Q: What is the target, and where does the binder sit?

A: It is a gamma-glutamylcyclotransferase from Paludibaculum, possibly one domain of it. The binder, a nanobody, sits on a patch made mostly of loops and helical residues. All structures and outcomes here are computed, not measured, and may be mistaken.

Q: Here are the sequences, each numbered sequentially rather than by an antibody scheme.

Target: MATFETEFLFVYGTLMSGVDNQWSLRLWRACGQPSEAKVPGRLYTLGGYPGMKDPLDGEAAWVHGQLAQLPDSPALLADLDAYEGDEFVRLRRTATLRDGRIVPVQVYMYQPEVDENQRIWSGRFTFAQ

Starting nanobody: QVQLVESGGGLVQAGGSLKVSCAASGRTISKNSLAWFRQAPGKEREFVSGIRSSGWAKYADSVKGRFTISRDNTKNTVSLQMDSLKPEDTAVYYCAAARDGYGALFIEDDYDYWGQGTQVTVSS

Folding the sequences together gives this model.
Amino acid sequence: MATFETEFLFVYGTLMSGVDNQWSLRLWRACGQPSEAKVPGRLYTLGGYPGMKDPLDGEAAWVHGQLAQLPDSPALLADLDAYEGDEFVRLRRTATLRDGRIVPVQVYMYQPEVDENQRIWSGRFTFAQ
Amino acid sequence: QVQLVESGGGLVQAGGSLKVSCAASGRTISKNSLAWFRQAPGKEREFVSGIRSSGWAKYADSVKGRFTISRDNTKNTVSLQMDSLKPEDTAVYYCAAARDGYGALFIEDDYDYWGQGTQVTVSS
């Protein structure tokens, strides 16, 4: 029996819709319209892009971003993993949509240690304009 | 808008060490990925090492354990410390900067700004 599950990628930085780089453009050509969402987590600046960590136990912290509905394309995910490098690892988490729906997502989680002085308390990364 | 100028190249004996540096002017590059590529005579330019704005670094297999990339955002520079040099490391070394601070680092087409290069010659 063959099954296909709808999968989403949660993006919160360089892959967000409207960011001027080839990987964001490639992602969004393959996916539909972005949906706004949030995932439990802590957001940190890394000097030009963000990294996400899990929240502390019991902490009410959110990272805000977008959902990309992934096509059935293992090559796209493999290429995105190569783009992200081992600075990040792609893990499954749960996102909350603006309308309150809860969906499973994949998200690139930052692996190295962070300095709390780098915390983005709003949970939203914005590029300088 | 960004000018990159390499320095520190020269002649060194095999087994020796050399540090090349790249100074950026025109604007601050603290939020840019930076890299070193090299080109030996008659060969295509190849990736040596790169560094994201976070400090996460990547190295070509041929230089791992011997070369160390570093950045100094206060001096607006990127450097490559080259130890245990071999004659095969002889090349013109180019500094490059991408428009953003991320990316895979080894992809030549991601770099929009390039220096003129500095010659490194390793004698046998």
């Amino acid at each position: 029996m063959a099954t296909f599950e709808t999968e989403f990628l949660f993006v919160y930085g360089t892959l967000m819709s409207g960011v001027d780089n080839q990987w964001s453009l490639r992602l969004w050509r393959a996916c539909g319209q972005p949906s706004e969402a949030k995932v439990p987590g802590r957001l940190y600046t890394l000097g030009g892009y963000p990294g996400m960590k899990d929240p502390l136990d019991g902490e009410a912290a959110w990272v805000h971003g977008q959902l990309a509905q992934l096509p059935d394309s293992p090559a796209l995910l493999a290429d995105l993993d190569a783009y992200e490098g081992d600075e990040f690892v792609r893990l499954r988490r749960t996102a909350t949509l603006r309308d309150g729906r809860i969906v499973p997502v994949q998200v690139y989680m930052y692996q190295p240690e962070v300095d709390e002085n780098q915390r983005i308390w709003s949970g939203r990364f914005t590029f300088a304009q | 808008q960004v000018q990159l100028v390499e320095s520190g190249g020269g002649l060194v004996q095999a087994g020796g060490s050399l540090k090349v540096s790249c100074a950026a002017s025109g604007r601050t590059i603290s939020k840019n990925s930076l890299a070193w590529f090299r080109q030996a005579p008659g060969k295509e330019r190849e990736f040596v090492s790169g560094i994201r704005s976070s400090g996460w670094a990547k190295y070509a297999d041929s230089v791992k354990g011997r070369f160390t990339i570093s950045r100094d955002n206060t001096k607006n520079t990127v450097s490559l410390q080259m130890d245990s040099l071999k004659p095969e490391d002889t090349a013109v070394y180019y500094c490059a900067a991408a428009r953003d601070g991320y990316g895979a680092l080894f992809i030549e087409d991601d770099y929009d700004y390039w220096g003129q290069g500095t010659q490194v010659t390793v004698s046998s």

With this nanobody as the parent, what do W56R and A104F do?

A: The calculation strongly disfavors them. In the parent, CDR2's W56 lies against target G85 and E87 and hydrogen-bonds to D86, while CDR3's A104 grazes target A82 and Y83. The variant has no reliable placement, so neither mutation can be singled out.

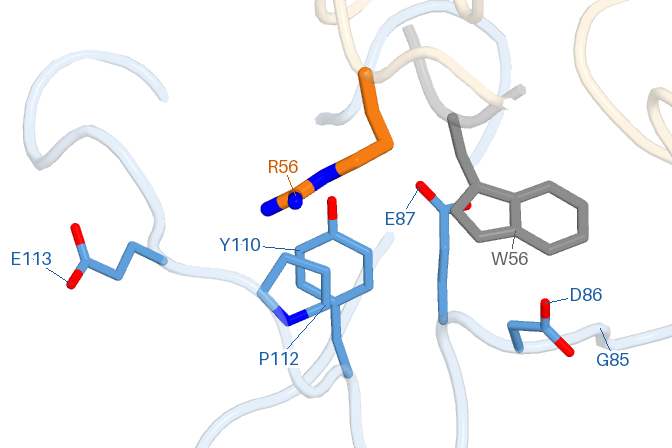
W56R near target G85, D86 and E87, with the old side chain gray, the new one orange and target residues blue. Here and below, any dashes link polar atoms that lie close in one sampled model; the discussion ignores those that don't recur across predictions.

Q: What about K31H, R52S and Y102K?

A: They are predicted to diminish binding, and the pose becomes uncertain. Originally, CDR1's K31 touches target G47, CDR2's R52 forms a salt bridge with target E87, and CDR3's Y102 nestles among target T14, Y49, Y83, E84 and F88. Any of these could matter.

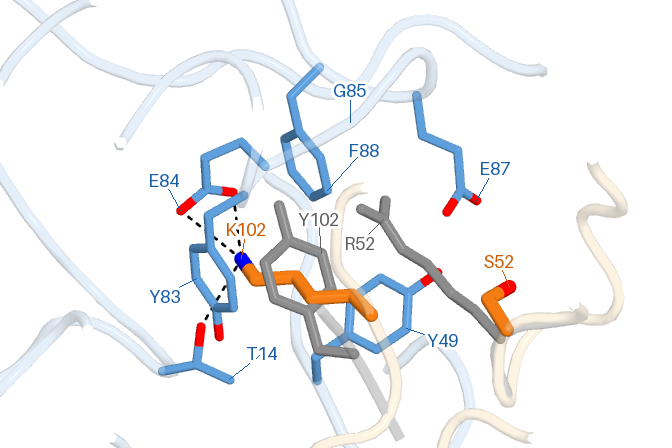
Y102K and R52S near target Y49, Y83, E84 and E87.

Q: And Y102Q alone?

A: It is favored by the calculation and becomes the parent. Glutamine gives up the contact with target F88 but still meets Y49 and Y83, and hydrogen-bonds to T14 as well as E84. An amide, able to donate and accept hydrogen bonds, may suit this partly polar pocket better than a ring.

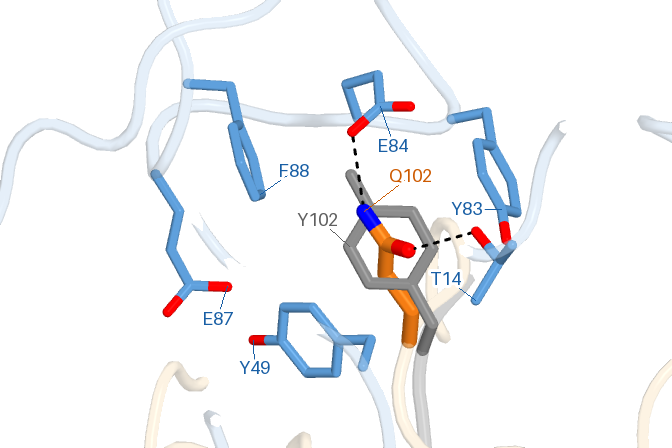
Y102Q near target T14, Y49, Y83 and E84.

Q: How do R52K, G103L and D110N fare?

A: Predicted binding is sharply diminished, with no dependable pose. Besides its salt bridge, R52 hydrogen-bonds to the backbone of target Y83 and E84, a network lysine could struggle to reproduce. But CDR3 also changes at G103, beside target Y83, and D110, bonded to target Q22, so the cause is unresolved.

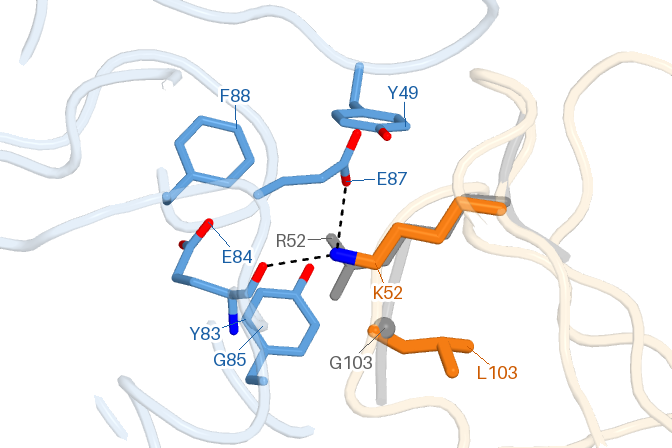
R52K and G103L near target Y83, E84 and E87.

Q: What does G101R do?

A: The calculation strongly disfavors it. This CDR3 glycine skims target G48 and Y49, and arginine only brushes Y49. The nanobody shifts: its K58 gains a salt bridge to target D86, but K31 leaves target G47 and G48, and R52 loses its bond to target Y83. There may be little room for a long side chain.

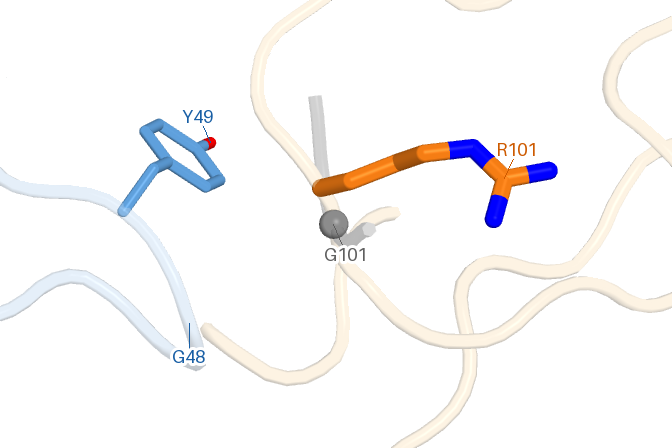
G101R near target G48 and Y49.

Q: Next, D100N with D110E?

A: Together they are predicted to boost binding, and both join the parent. In CDR3, D100 hardly reaches target N21 and Y83, whereas N100 hydrogen-bonds to Y83. The longer E110 bonds to target W23 instead of Q22. Either the neutral amide or the extra reach could be responsible.

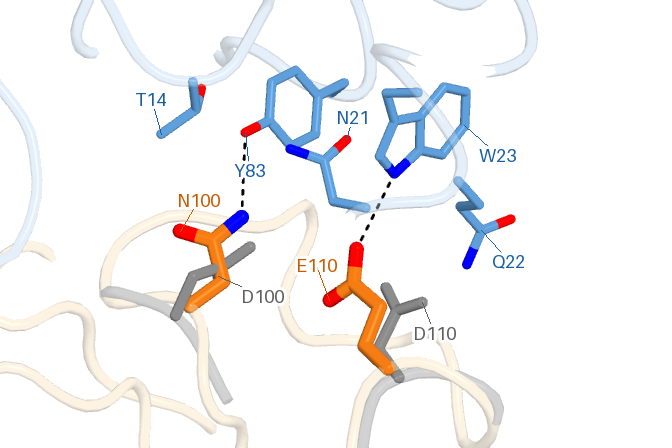
D110E and D100N near target Q22, W23 and Y83.

Q: What happens with S53E and G101L?

A: The pair is disfavored by the calculation. CDR2's S53 hydrogen-bonds to the backbone of target L46 and G48, and glutamate keeps only the G48 bond. L101 rests on target G48, but K31 loses that loop and binder S54 loses its backbone bond to target L46. The added bulk may crowd the loop.

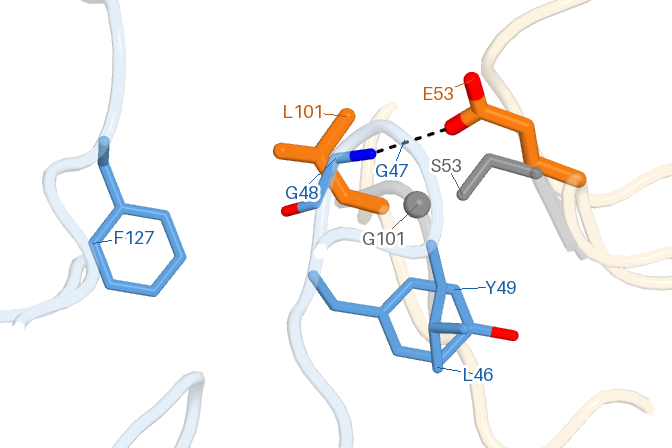
S53E and G101L near target L46, G47 and G48.

Q: And K31G, R52E and G103E?

A: They are predicted to diminish binding greatly, leaving no trustworthy pose. G31 has no side chain to lay on target G47 and G48, while E52 and E103 bring negative charge toward a site containing target E84 and E87. Repulsion is plausible but not isolated.

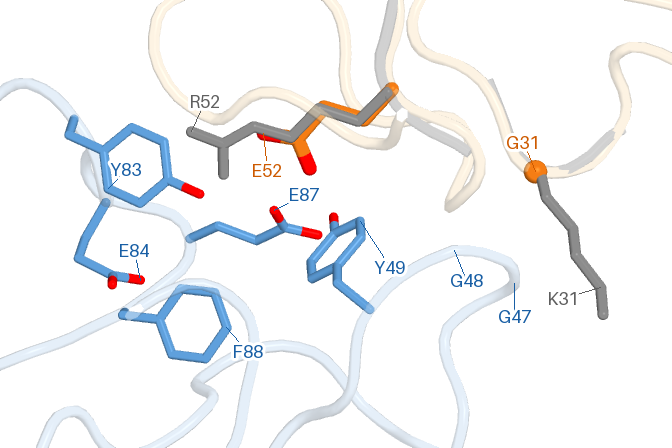
R52E and K31G, laid onto the parent's pose, near target G47, G48, E84 and E87.

Q: How about N100Y with Q102F?

A: The calculation disfavors them. Y100 loses the hydrogen bond to target Y83 and merely grazes D20. F102 contacts target T14, Y49 and Y83, but cannot make glutamine's bonds to T14, Y83 and E84. Greasy contact seems a poor substitute for these polar links.

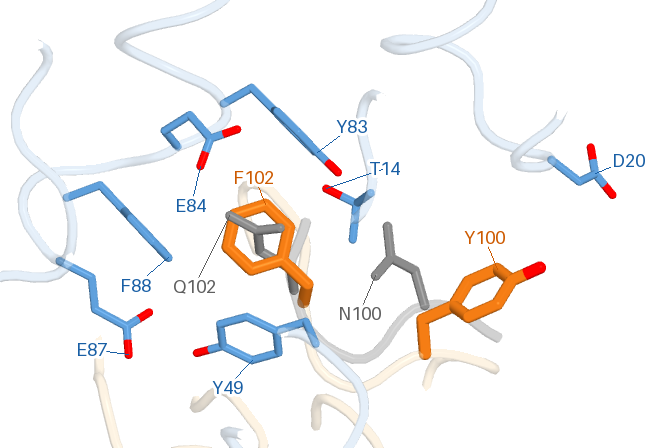
Q102F and N100Y near target T14, D20, Y83 and E84.

Q: What does W56Y do?

A: Predicted binding is essentially unchanged, so the parent keeps W56. Tyrosine still leans on target E87 and replaces the hydrogen bond to D86 with simple contact, suggesting either ring serves.

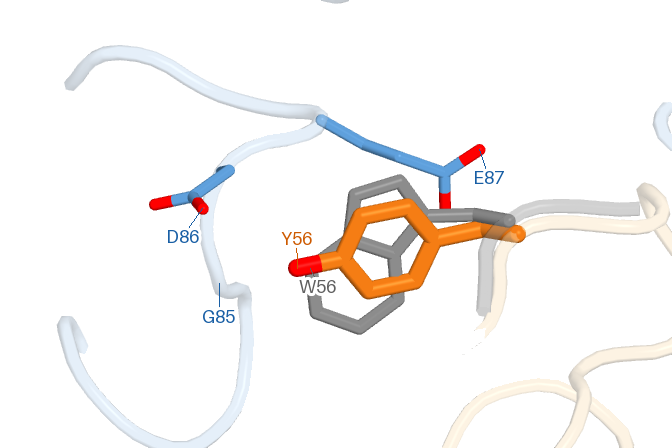
W56Y near target G85, D86 and E87.

Q: And S53T with G103E?

A: They are strongly disfavored by the calculation. Threonine preserves serine's bonds to the target backbone. E103 presses on target Y49 and Y83, where glycine scarcely touched Y83, while N100 loses its Y83 bond and K31 loses target G47 and G48. Glutamate is the likelier culprit, though threonine's extra methyl could contribute.

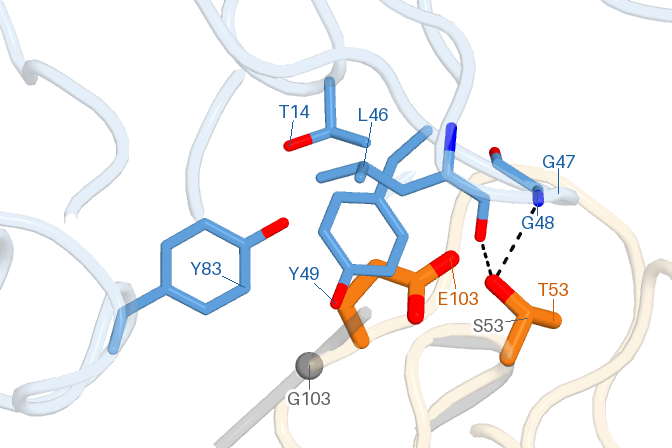
S53T and G103E near target L46, G48, Y49 and Y83.

Q: What about G101S and G103P?

A: They are predicted to diminish binding. S101 gains a hydrogen bond to target G48's backbone, and P103, like glycine, barely meets target Y83. However, binder R99 loses its salt bridge to target D20, and N100 its bond to target Y83. CDR3 may need glycine's flexibility.

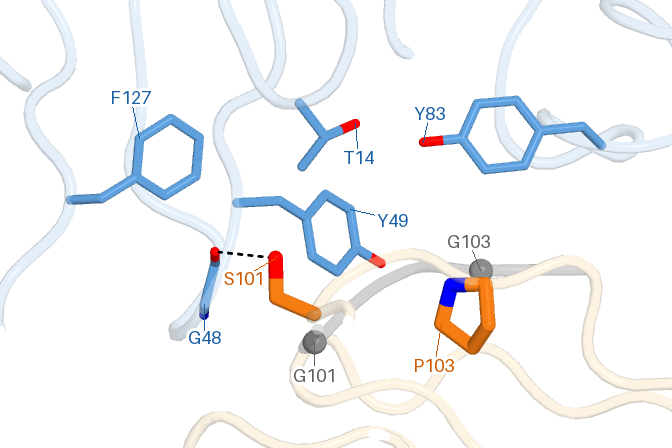
G101S and G103P near target G48, Y49 and Y83.

Q: How do K31Y and S54G fare?

A: The calculation favors them, and both are carried forward. Y31 covers target G47 and G48, as lysine did, and also reaches A128. G54 gives up serine's hydrogen bonds to target Y49 and E87 but keeps the backbone bond to L46. A flat ring may suit the exposed glycines, though the credit cannot be divided.

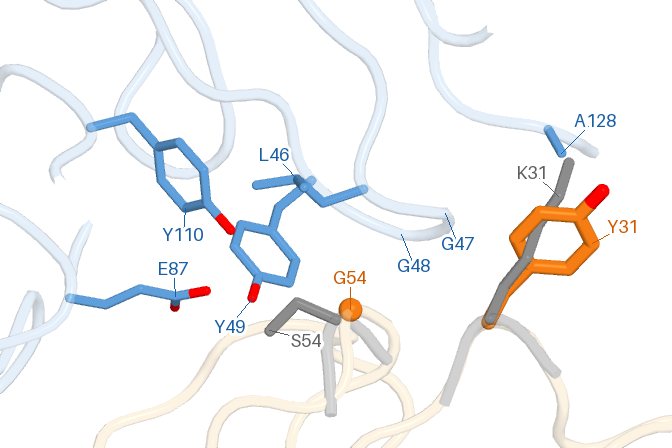
S54G and K31Y near target L46, G47, G48 and A128.

Q: And S53A?

A: A large drop in binding is predicted. Alanine touches target G47, but without the hydroxyl the bonds to the backbone of L46 and G48 disappear. N100 also lets go of target Y83. That hydroxyl probably helps anchor CDR2.

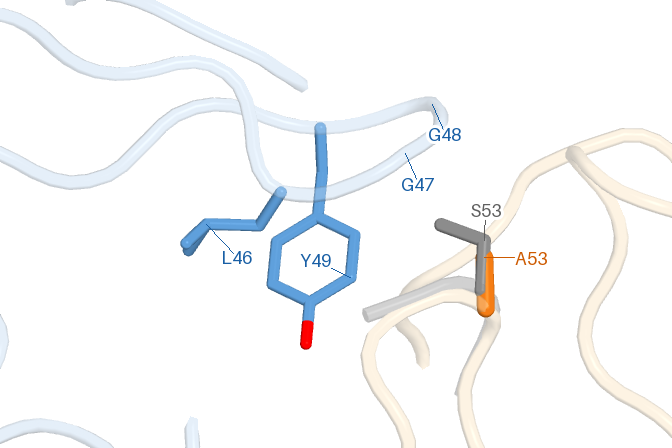
S53A near target L46, G47 and G48.

Q: What do T28S, N32S and E108P do?

A: They are disfavored by the calculation. Neither the two CDR1 positions nor CDR3's 108 contacts the target consistently, before or after. N100's bond to target Y83 is lost, but direct contacts don't explain why.

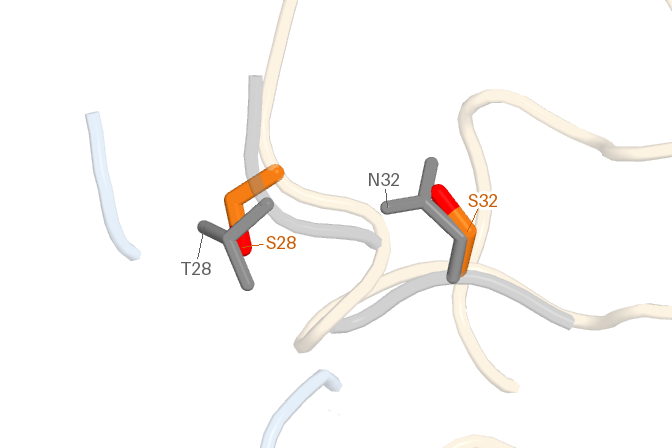
T28S and N32S, with no target residue close enough to draw.

Q: What about S30I, F106H and I107Y?

A: They are predicted to boost binding and are kept. I30 in CDR1 and H106 in CDR3 make no lasting target contact, like their predecessors. Y107 lies against target W23, as isoleucine did. Binder A104 and E110 now lean on W23 too, though E110's hydrogen bond goes. Fuller burial of that tryptophan may explain the gain.

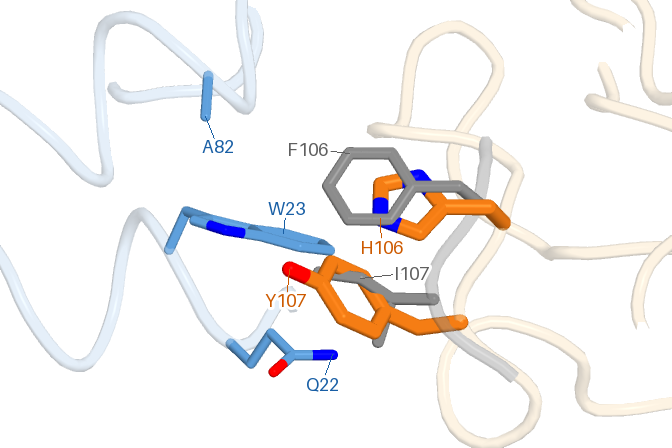
I107Y and F106H near target Q22, W23 and A82.

Q: Which design is best overall?

A: The one carrying S30I, K31Y, S54G, D100N, Y102Q, F106H, I107Y and D110E. The calculation strongly favors it over the start and models its interface confidently.

Final nanobody: QVQLVESGGGLVQAGGSLKVSCAASGRTIIYNSLAWFRQAPGKEREFVSGIRSGGWAKYADSVKGRFTISRDNTKNTVSLQMDSLKPEDTAVYYCAAARNGQGALHYEDEYDYWGQGTQVTVSS

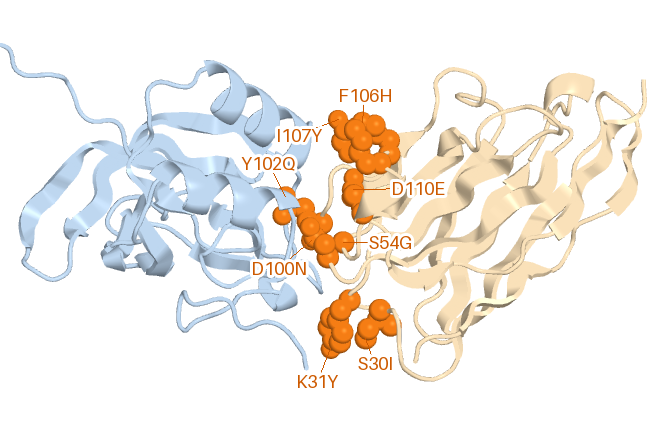
The final complex, with the target pale blue, the binder pale orange and side chains that differ from the start as orange spheres.

Q: What does this target want from a binder?

A: The predictions favor a polar core. Glutamine at binder position 102 bonds to target T14, Y83 and E84, and a small hydroxyl at 53 holds the backbone of target L46 and G48. The favored designs keep R52 against target E87, and the best has N100 bonded to target Y83 and R99 paired with target D20.

Around this core, the predictions favor aromatic rings: Y31 over target G47 and G48, tryptophan or tyrosine at 56 against target E87, and Y107 on target W23. The case for Y31, N100 and Y107 rests on combined mutations.

They argue against removing the hydroxyl at 53 or putting arginine at 101. Every variant replacing R52, G101 or G103 is disfavored, although most carry other mutations too, so these are best left alone.